The target here was a thioredoxin domain-containing protein from Dokdonia, and the binder was a 64-residue minibinder. All of it was in silico: the structures were modelled, and the effect on binding was judged by a model's rating of the interface, not measured. Each candidate was compared with the template, the best design so far, and replaced it only if it was predicted to bind better.

Target sequence: MKHIAFLLFISTVTLQAQEAKWYTDFDKAKKIAQRQGKPIIMYFTGSDWCGPCKMLKKDLWETDKFIQQADDFVLLEVDIPFREDIISPEQKKKNMKLQDKYNKDKSFPTVLLLDSNGKRKDEVSGYSMLRDTAPYYAFFNKARRSR
Starting binder, the first template: QKKLSLEEIKKKFIEYYEDQIKYFMYYVKKFIKNGGDDDDLKKQLLILLRNILRDFKEFLEEVQ

Predicted structure:
């Protein structure tokens, strides 16, 4: 009886879904990735203006299916908004440098796989009006197999 | 691939890009009001517009 009550308690606690942890500092993300032996997912978004990015957030980033596997990676969000009140000017300057280095096509959304030293390994980009998330899950599955 | 009616195309386009177009129109007005001198704003506007055009081109290829 004590073990049954404990299992039910654990079950109810795990139903409090947790959001994935997104970093905003690339140097910090690299240090964490190195310590934990994890690859980095670098996500370029325009949080206020990018329609496809907003839909991808609903269809992928906020879903339990993605969140359950998020701990396999160190997640880095690189947001480039139009509004000046979403991120600090210092953060935007850093994000613009990352865009110039890693997203030269300036495509949104763009998701990169990096090793823990910041070397580019793979990419998936775009999210069409057909709203098909399969390329993103294929990208994550491939990334996990190559660890 | 998938054949969509004209009404479905209109609905999906509005759902995806209405806010992005509103952003373009708002910030174009701001750019003009500032005398056209804000190079960072000009760059962001061009990126926004380029992404709509690329996405629409790719959409047309997917529904052939």

The binder was a pair of helices joined by a loop, with both helices lying against the target. In helix 1, binder Y16 covered target P52, M55, Y127, M129 and R131 and H-bonded to the backbone of S128. Further along, Y23 reached D48, W49 and F82, and Y27 also packed on F82. Q20 H-bonded to the backbone of G51, in the WCGPC motif typical of thioredoxin folds, while D19 and E15 formed salt bridges with K54 and R131. In helix 2, L41, Q44, L45 and L48 gathered around F82; I47, R50, N51 and R54 lined the D105–F108 loop; and F59 and E62 met M129, S128 and L130.

The first candidate carried L4->F, D19->S, Q44->N and L48->W. It was predicted to bind the target far less avidly than the template, which stayed in place. The model no longer placed the binder with confidence, so there were no new contacts to read. In the template, Q44 H-bonded to K92 and the backbone of P81, and L48 packed on W49 and F82. Tryptophan is much larger than leucine and may have been too big for that spot.

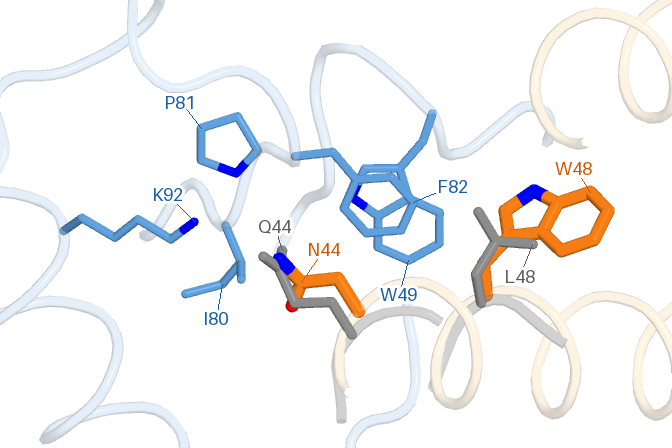
Close-up of Q44->N and L48->W, with target residues W49, I80, P81, F82 and K92 in blue, the old side chains in gray and the new ones in orange. In every panel, a dashed line is a polar contact in that particular model; the description keeps to bonds found in a majority of the models.

Next came Y16->S with Y23->N. The predicted grip of this variant on the target loosened greatly, and the template was kept. S16 only grazed G51, M55 and M129, where Y16 had covered six residues. N23 kept an H-bond to the backbone of D48 but lost the packing on W49 and F82. Two small polar side chains probably could not replace the surface of two tyrosines.

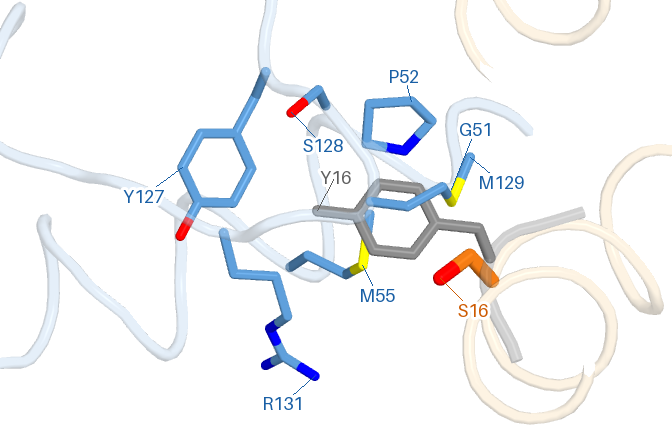
Close-up of Y16->S beside target residues G51, P52, M55, Y127, S128, M129 and R131.

The next candidate paired K12->S with L45->A. I'd call the pair a clear loser for predicted binding of the target, so the template stood. K12 had packed on M129 and H-bonded to its backbone, and L45 had packed on F82; the variant had no reliable pose. Alanine offers much less nonpolar surface than leucine, which may have left F82 poorly covered.

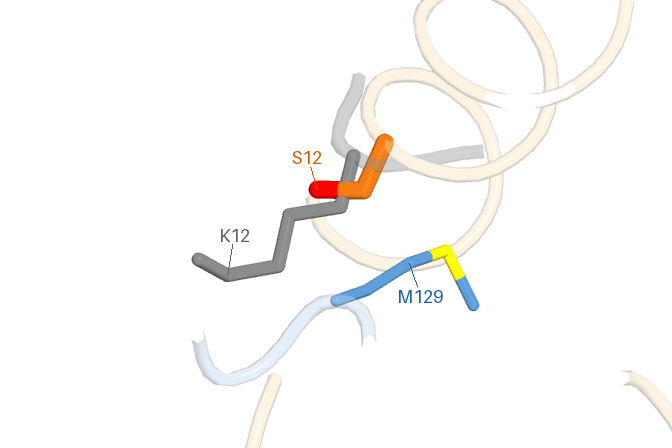
Close-up of K12->S beside target residue M129.

Four mutations followed together: K2->F, K12->Q, L41->W and R50->K. The model expected this binder to hold the target far less avidly than the template, which was retained. Again the pose was unreliable. The template's K2 had hardly met L130, but L41 packed on F82 and R50 H-bonded to the backbone of D105. Lysine keeps arginine's charge but has fewer groups for H-bonding, a possible part of the loss.

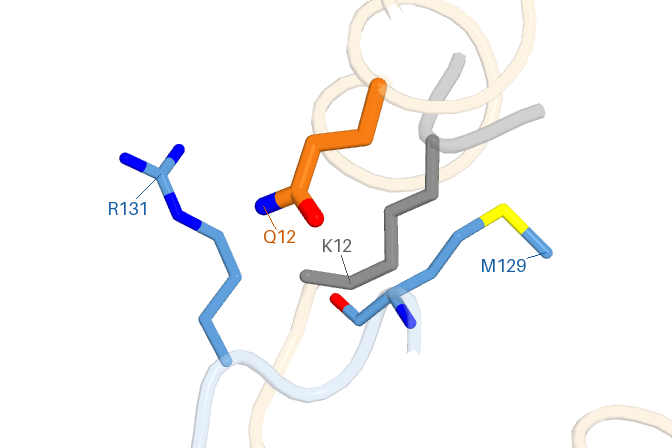
Close-up of K12->Q beside target residues M129 and R131.

The next set was K12->L, Q20->Y, Y27->F and L48->M. Its predicted grip on the target loosened severely, leaving the template unchanged. This time the pose could be read. L12 still packed on M129 and F27 on F82. Y20 packed on W49, C50 and P52 but gave up Q20's H-bond to the backbone of G51, and M48 kept W49 while losing F82. The contacts do not show which change did the damage.

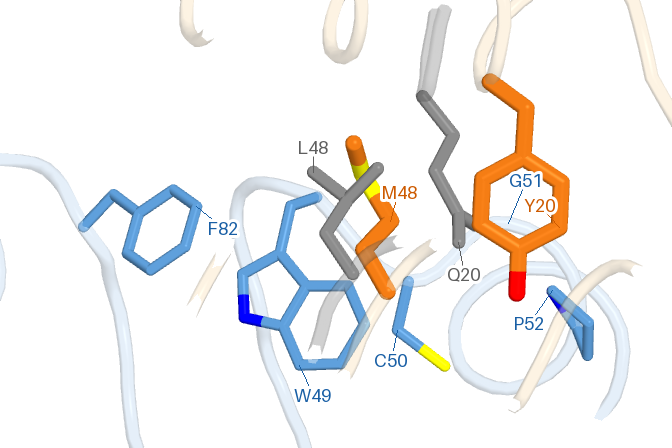
Close-up of Q20->Y and L48->M beside target residues W49, C50, G51, P52 and F82.

R54->S and E62->Q were tried next. I'd call them a heavy loser for predicted binding of the target, and neither was carried forward. In the template, R54 H-bonded to S107 and to the backbone of F108, while E62 H-bonded to S128 and packed on L130. No trustworthy pose emerged for the variant. Serine is short and uncharged, so it probably could not span what the arginine had reached.

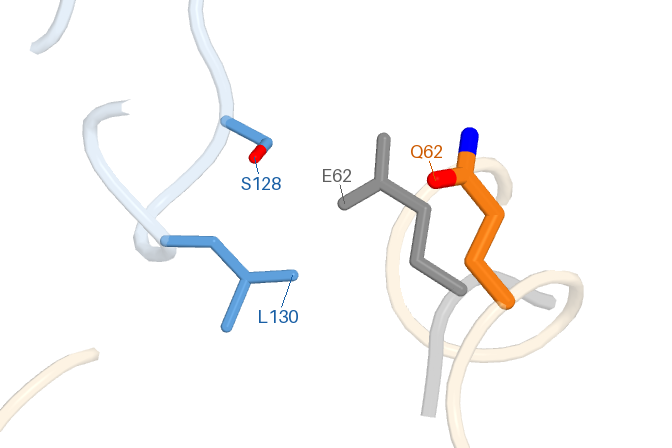
Close-up of E62->Q, with the variant laid onto the earlier design's pose, beside target residues S128 and L130.

The following candidate combined K12->M, Y16->F, Q20->D and D37->L. It was predicted to bind the target about as avidly as the template, which therefore stayed. F16 lost the H-bond to the backbone of S128 but packed on the same six residues as Y16. D20 kept the H-bond to the backbone of G51 without packing on W49. M12 still packed on M129, and position 37 touched nothing steadily before or after. Phenylalanine keeps tyrosine's aromatic ring, which likely explains the preserved packing.

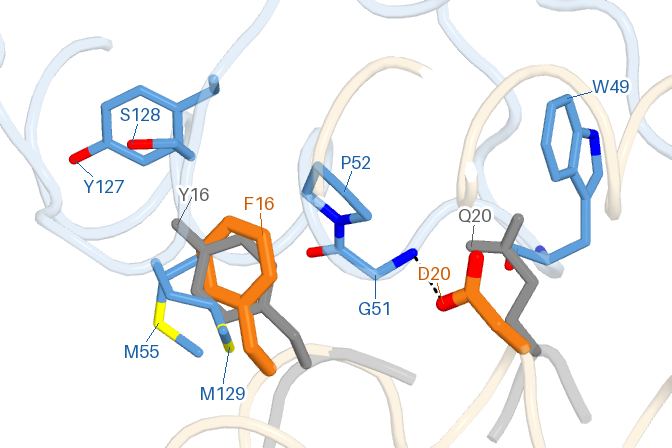
Close-up of Y16->F and Q20->D beside target residues W49, G51, P52, M55, Y127, S128 and M129.

K12->E was then joined by Y27->H. The modelled grip on the target loosened, though not drastically, and the template was kept. H27 still packed on F82, but E12 made only glancing contact with M129 and R131. Nearby, E15 lost its salt bridge with R131, and Y16 lost its H-bond to the backbone of S128. These changes do not reveal which mutation mattered more.

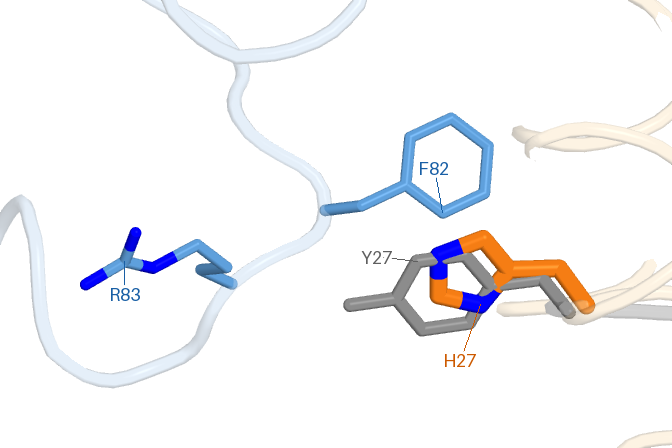
Close-up of Y27->H beside target residues F82 and R83.

Y16->F returned, now with Y27->F. I'd call this pair a loser for predicted binding of the target, by a plain margin, and the template stood. Both phenylalanines kept the packing of the tyrosines they replaced; F16 again lacked the H-bond to the backbone of S128. F59 and V63 even gained packing on L130, while the E15–R131 salt bridge disappeared. The contacts alone do not explain the drop.

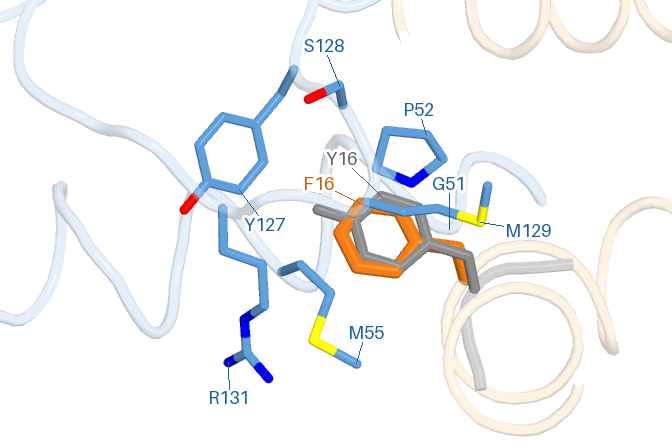
Close-up of Y16->F beside target residues G51, P52, M55, Y127, S128, M129 and R131.

Another quartet changed helix 1 alone: K12->T, F13->Y, E15->D and Y23->H. The model expected far less avid binding to the target than the template gave, so none was kept. The pose was too uncertain to read. What stood to be lost included F13's packing on M129, E15's salt bridge with R131 and Y23's contacts with D48, W49 and F82. Histidine has a smaller, more polar ring than tyrosine, perhaps a poorer match for W49 and F82.

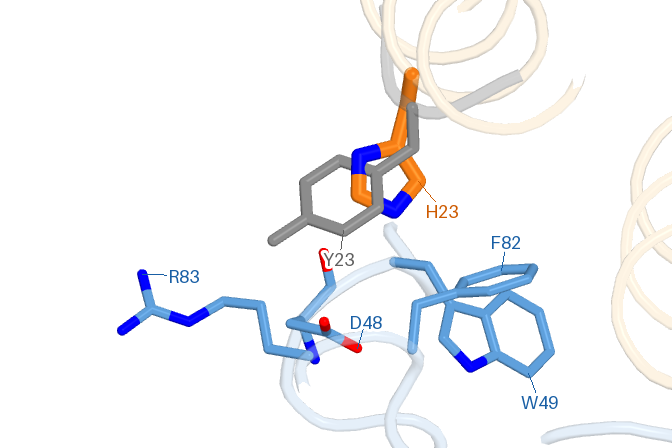
Close-up of Y23->H beside target residues D48, W49, F82 and R83.

E15->D came back alongside Y27->F, Q44->L and L45->E. The predicted grip on the target loosened badly, and the template remained. Three of the four positions, 27, 44 and 45, had packed on F82, and Q44 had also H-bonded to K92 and the backbone of P81. No dependable pose was found. A charged glutamate in place of L45 probably sat poorly against the aromatic F82.

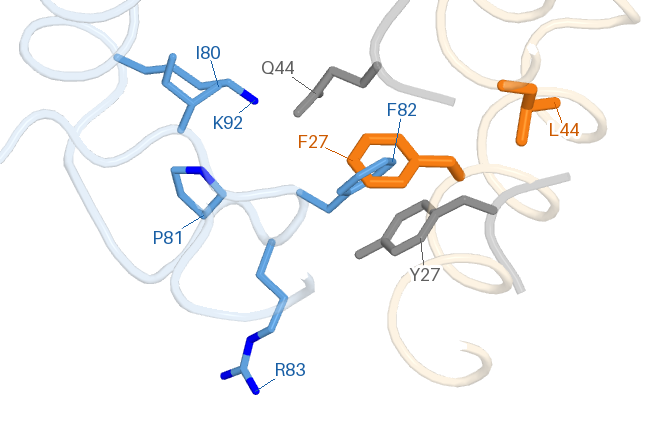
Close-up of Y27->F and Q44->L, with the variant laid onto the earlier design's pose, beside target residues I80, P81, F82, R83 and K92.

Y16->F was tried once more, this time with D55->N. I'd call this pair a big winner for predicted binding of the target, and it became the new template. F16 kept all of Y16's packing and lost the H-bond to the backbone of S128. N55, like D55, barely met P52. Elsewhere, K43 gained a salt bridge with D100, while E15 lost the one with R131. The contacts do not account for so large a gain, nor do they divide it between the two mutations.

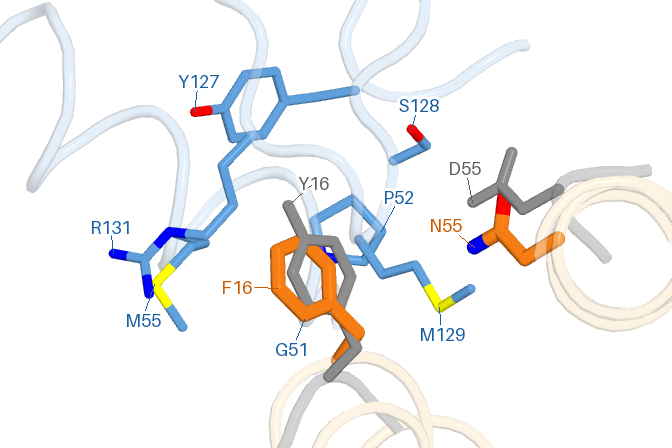
Close-up of Y16->F and D55->N beside target residues G51, P52, M55, Y127, S128, M129 and R131.

On this template, the next candidate added K2->L, D19->P, Q20->E and E58->R. It was predicted to bind the target more avidly than the template, and all four mutations were carried forward. P19 exchanged a salt bridge with K54 for packing on W49, G51 and K54. E20 kept its packing on W49 and C50, and added a side-chain H-bond to the backbone of G51 and a backbone-to-backbone one with W49. R58 H-bonded to the backbone of S125 and packed on G126, Y127 and S128, where E58 had hardly met S128. Arginine's longer reach probably helped there, but the four were never separated. Position 2 had no steady contact either way.

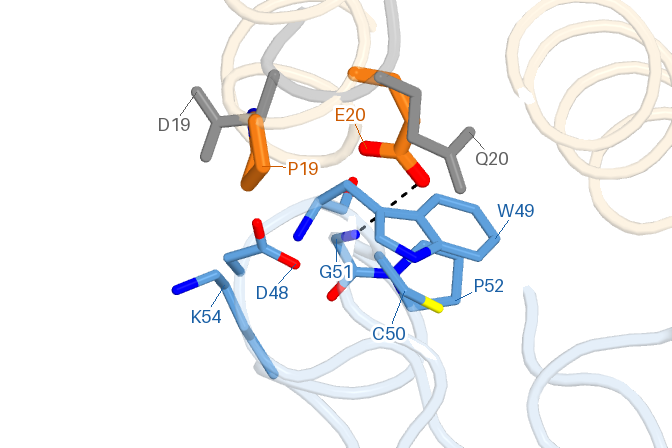
Close-up of D19->P and Q20->E beside target residues D48, W49, C50, G51, P52 and K54.

I9->V, F16->L, F59->Y and E62->D came next. The predicted grip on the target neither tightened nor loosened, so the template did not change. L16 kept P52, M55, S128 and M129 but lost Y127. Y59 packed on M129 and L130 as F59 had, and D62 kept L130 without E62's H-bond to S128. V9, like I9, only brushed M129. These were mostly like-for-like swaps in polarity, which may be why little changed.

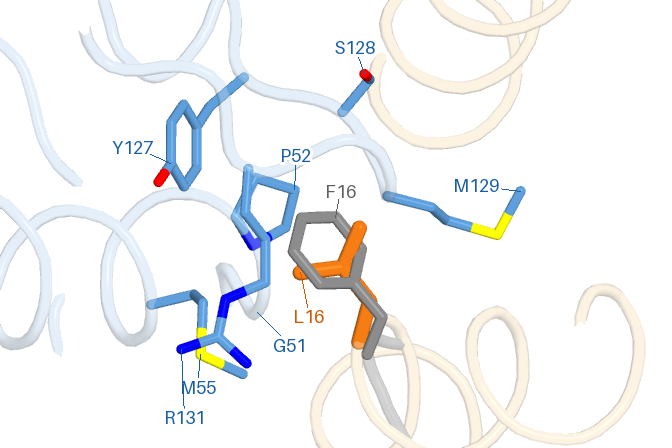
Close-up of F16->L beside target residues G51, P52, M55, Y127, S128, M129 and R131.

The next candidate carried P19->Y, I47->E, R54->E and R58->S. I'd call it a severe loser for predicted binding of the target, and the template stayed. It affected P19's packing on W49, G51 and K54, I47's on K106 and F108, and the H-bonds that R54 and R58 made to the target's backbone. The model gave no reliable pose. Reversing the charge at position 54 plausibly undid its hold on the backbone of D105 and K106.

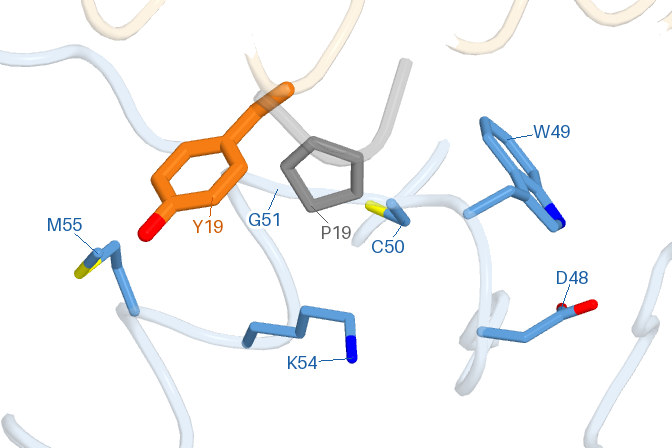
Close-up of P19->Y, with the variant laid onto the earlier design's pose, beside target residues D48, W49, C50, G51, K54 and M55.

K12->M was next paired with Q44->H. The model expected it to bind the target less avidly than the template, which was kept. M12 packed on M129 and L130, a gain over K12's faint touch, and H44 still packed on F82. But E20 lost its backbone H-bond with W49, Y23 lost R83 and I47 lost F108. Those indirect losses may have outweighed the local gain.

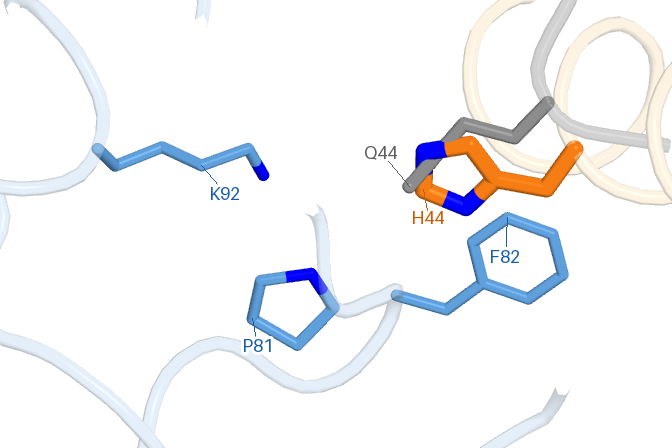
Close-up of Q44->H beside target residues P81, F82 and K92.

E20->R, L48->R, R58->K and V63->T were then made together. The predicted grip on the target loosened drastically, and the template held. The pose was unreliable, so only the old contacts could be read: E20 with W49, C50 and G51, L48 with W49 and F82, R58 with S125 to S128, and V63 with L130. A charged arginine was probably a poor substitute for leucine between W49 and F82.

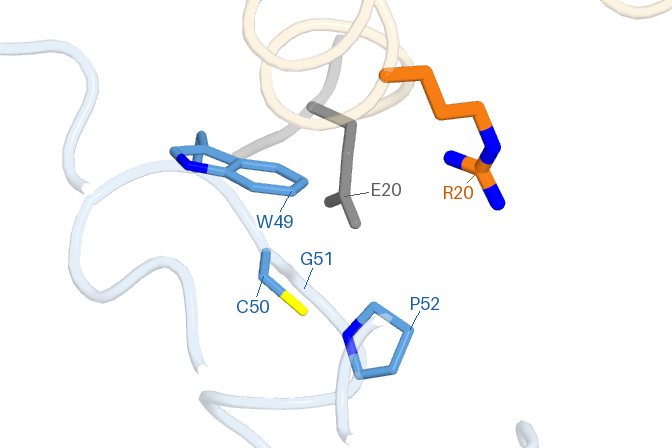
Close-up of E20->R beside target residues W49, C50, G51 and P52.

Finally, Q44->H was combined with F13->M. I'd call this a loser for predicted binding of the target, by a plain margin, so the template was unchanged. M13 packed on M129, which F13 had barely met, and H44 kept F82. Yet E20 lost both its packing on W49 and its backbone H-bond there, and I47 lost F108. As in the earlier Q44->H pair, losses away from the mutations may have mattered most.

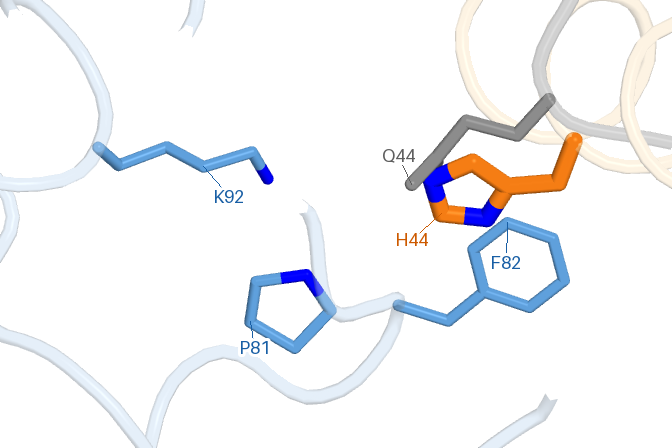
Close-up of Q44->H in the F13->M pair, beside target residues P81, F82 and K92.

The best design overall was therefore the template carrying K2->L, Y16->F, D19->P, Q20->E, D55->N and E58->R, predicted to bind far better than the start.

Final binder: QLKLSLEEIKKKFIEFYEPEIKYFMYYVKKFIKNGGDDDDLKKQLLILLRNILRNFKRFLEEVQ

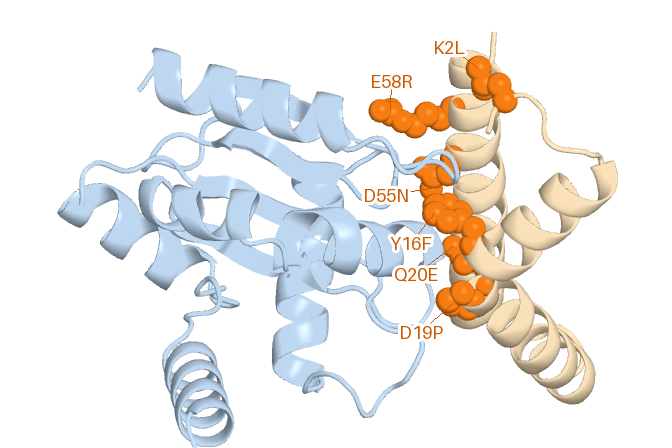
The whole final complex, with the target in pale blue, the binder in pale orange and the side chains that differ from the start as orange spheres.

What did this target seem to want? Around P52, M55 and S128–M129, the predictions favored a large nonpolar side chain at binder position 16. Phenylalanine appeared in the best design and leucine in an equal one, so tyrosine's H-bond to S128 seemed dispensable; serine came with a heavy loss. Around W49 and F82, they favored keeping Y23, Y27, Q44 and L48, since no replacement tried at these positions came out ahead. Beside W49 and G51, they favored proline at 19 and an acidic residue at 20, while tyrosine at either position, or arginine at 20, appeared only in failures.

In helix 2, the predictions favored nonpolar I47 and long, positively charged R54 along the D105–F108 loop, R58 against the backbone of S125, and an aromatic residue at 59 with an acid at 62 near M129 and L130. They advised against small or acidic replacements at 54, and against charge at 45, 47 or 48. Most of these lessons come from mutations made together, so they describe the company each residue kept, not its proven effect alone.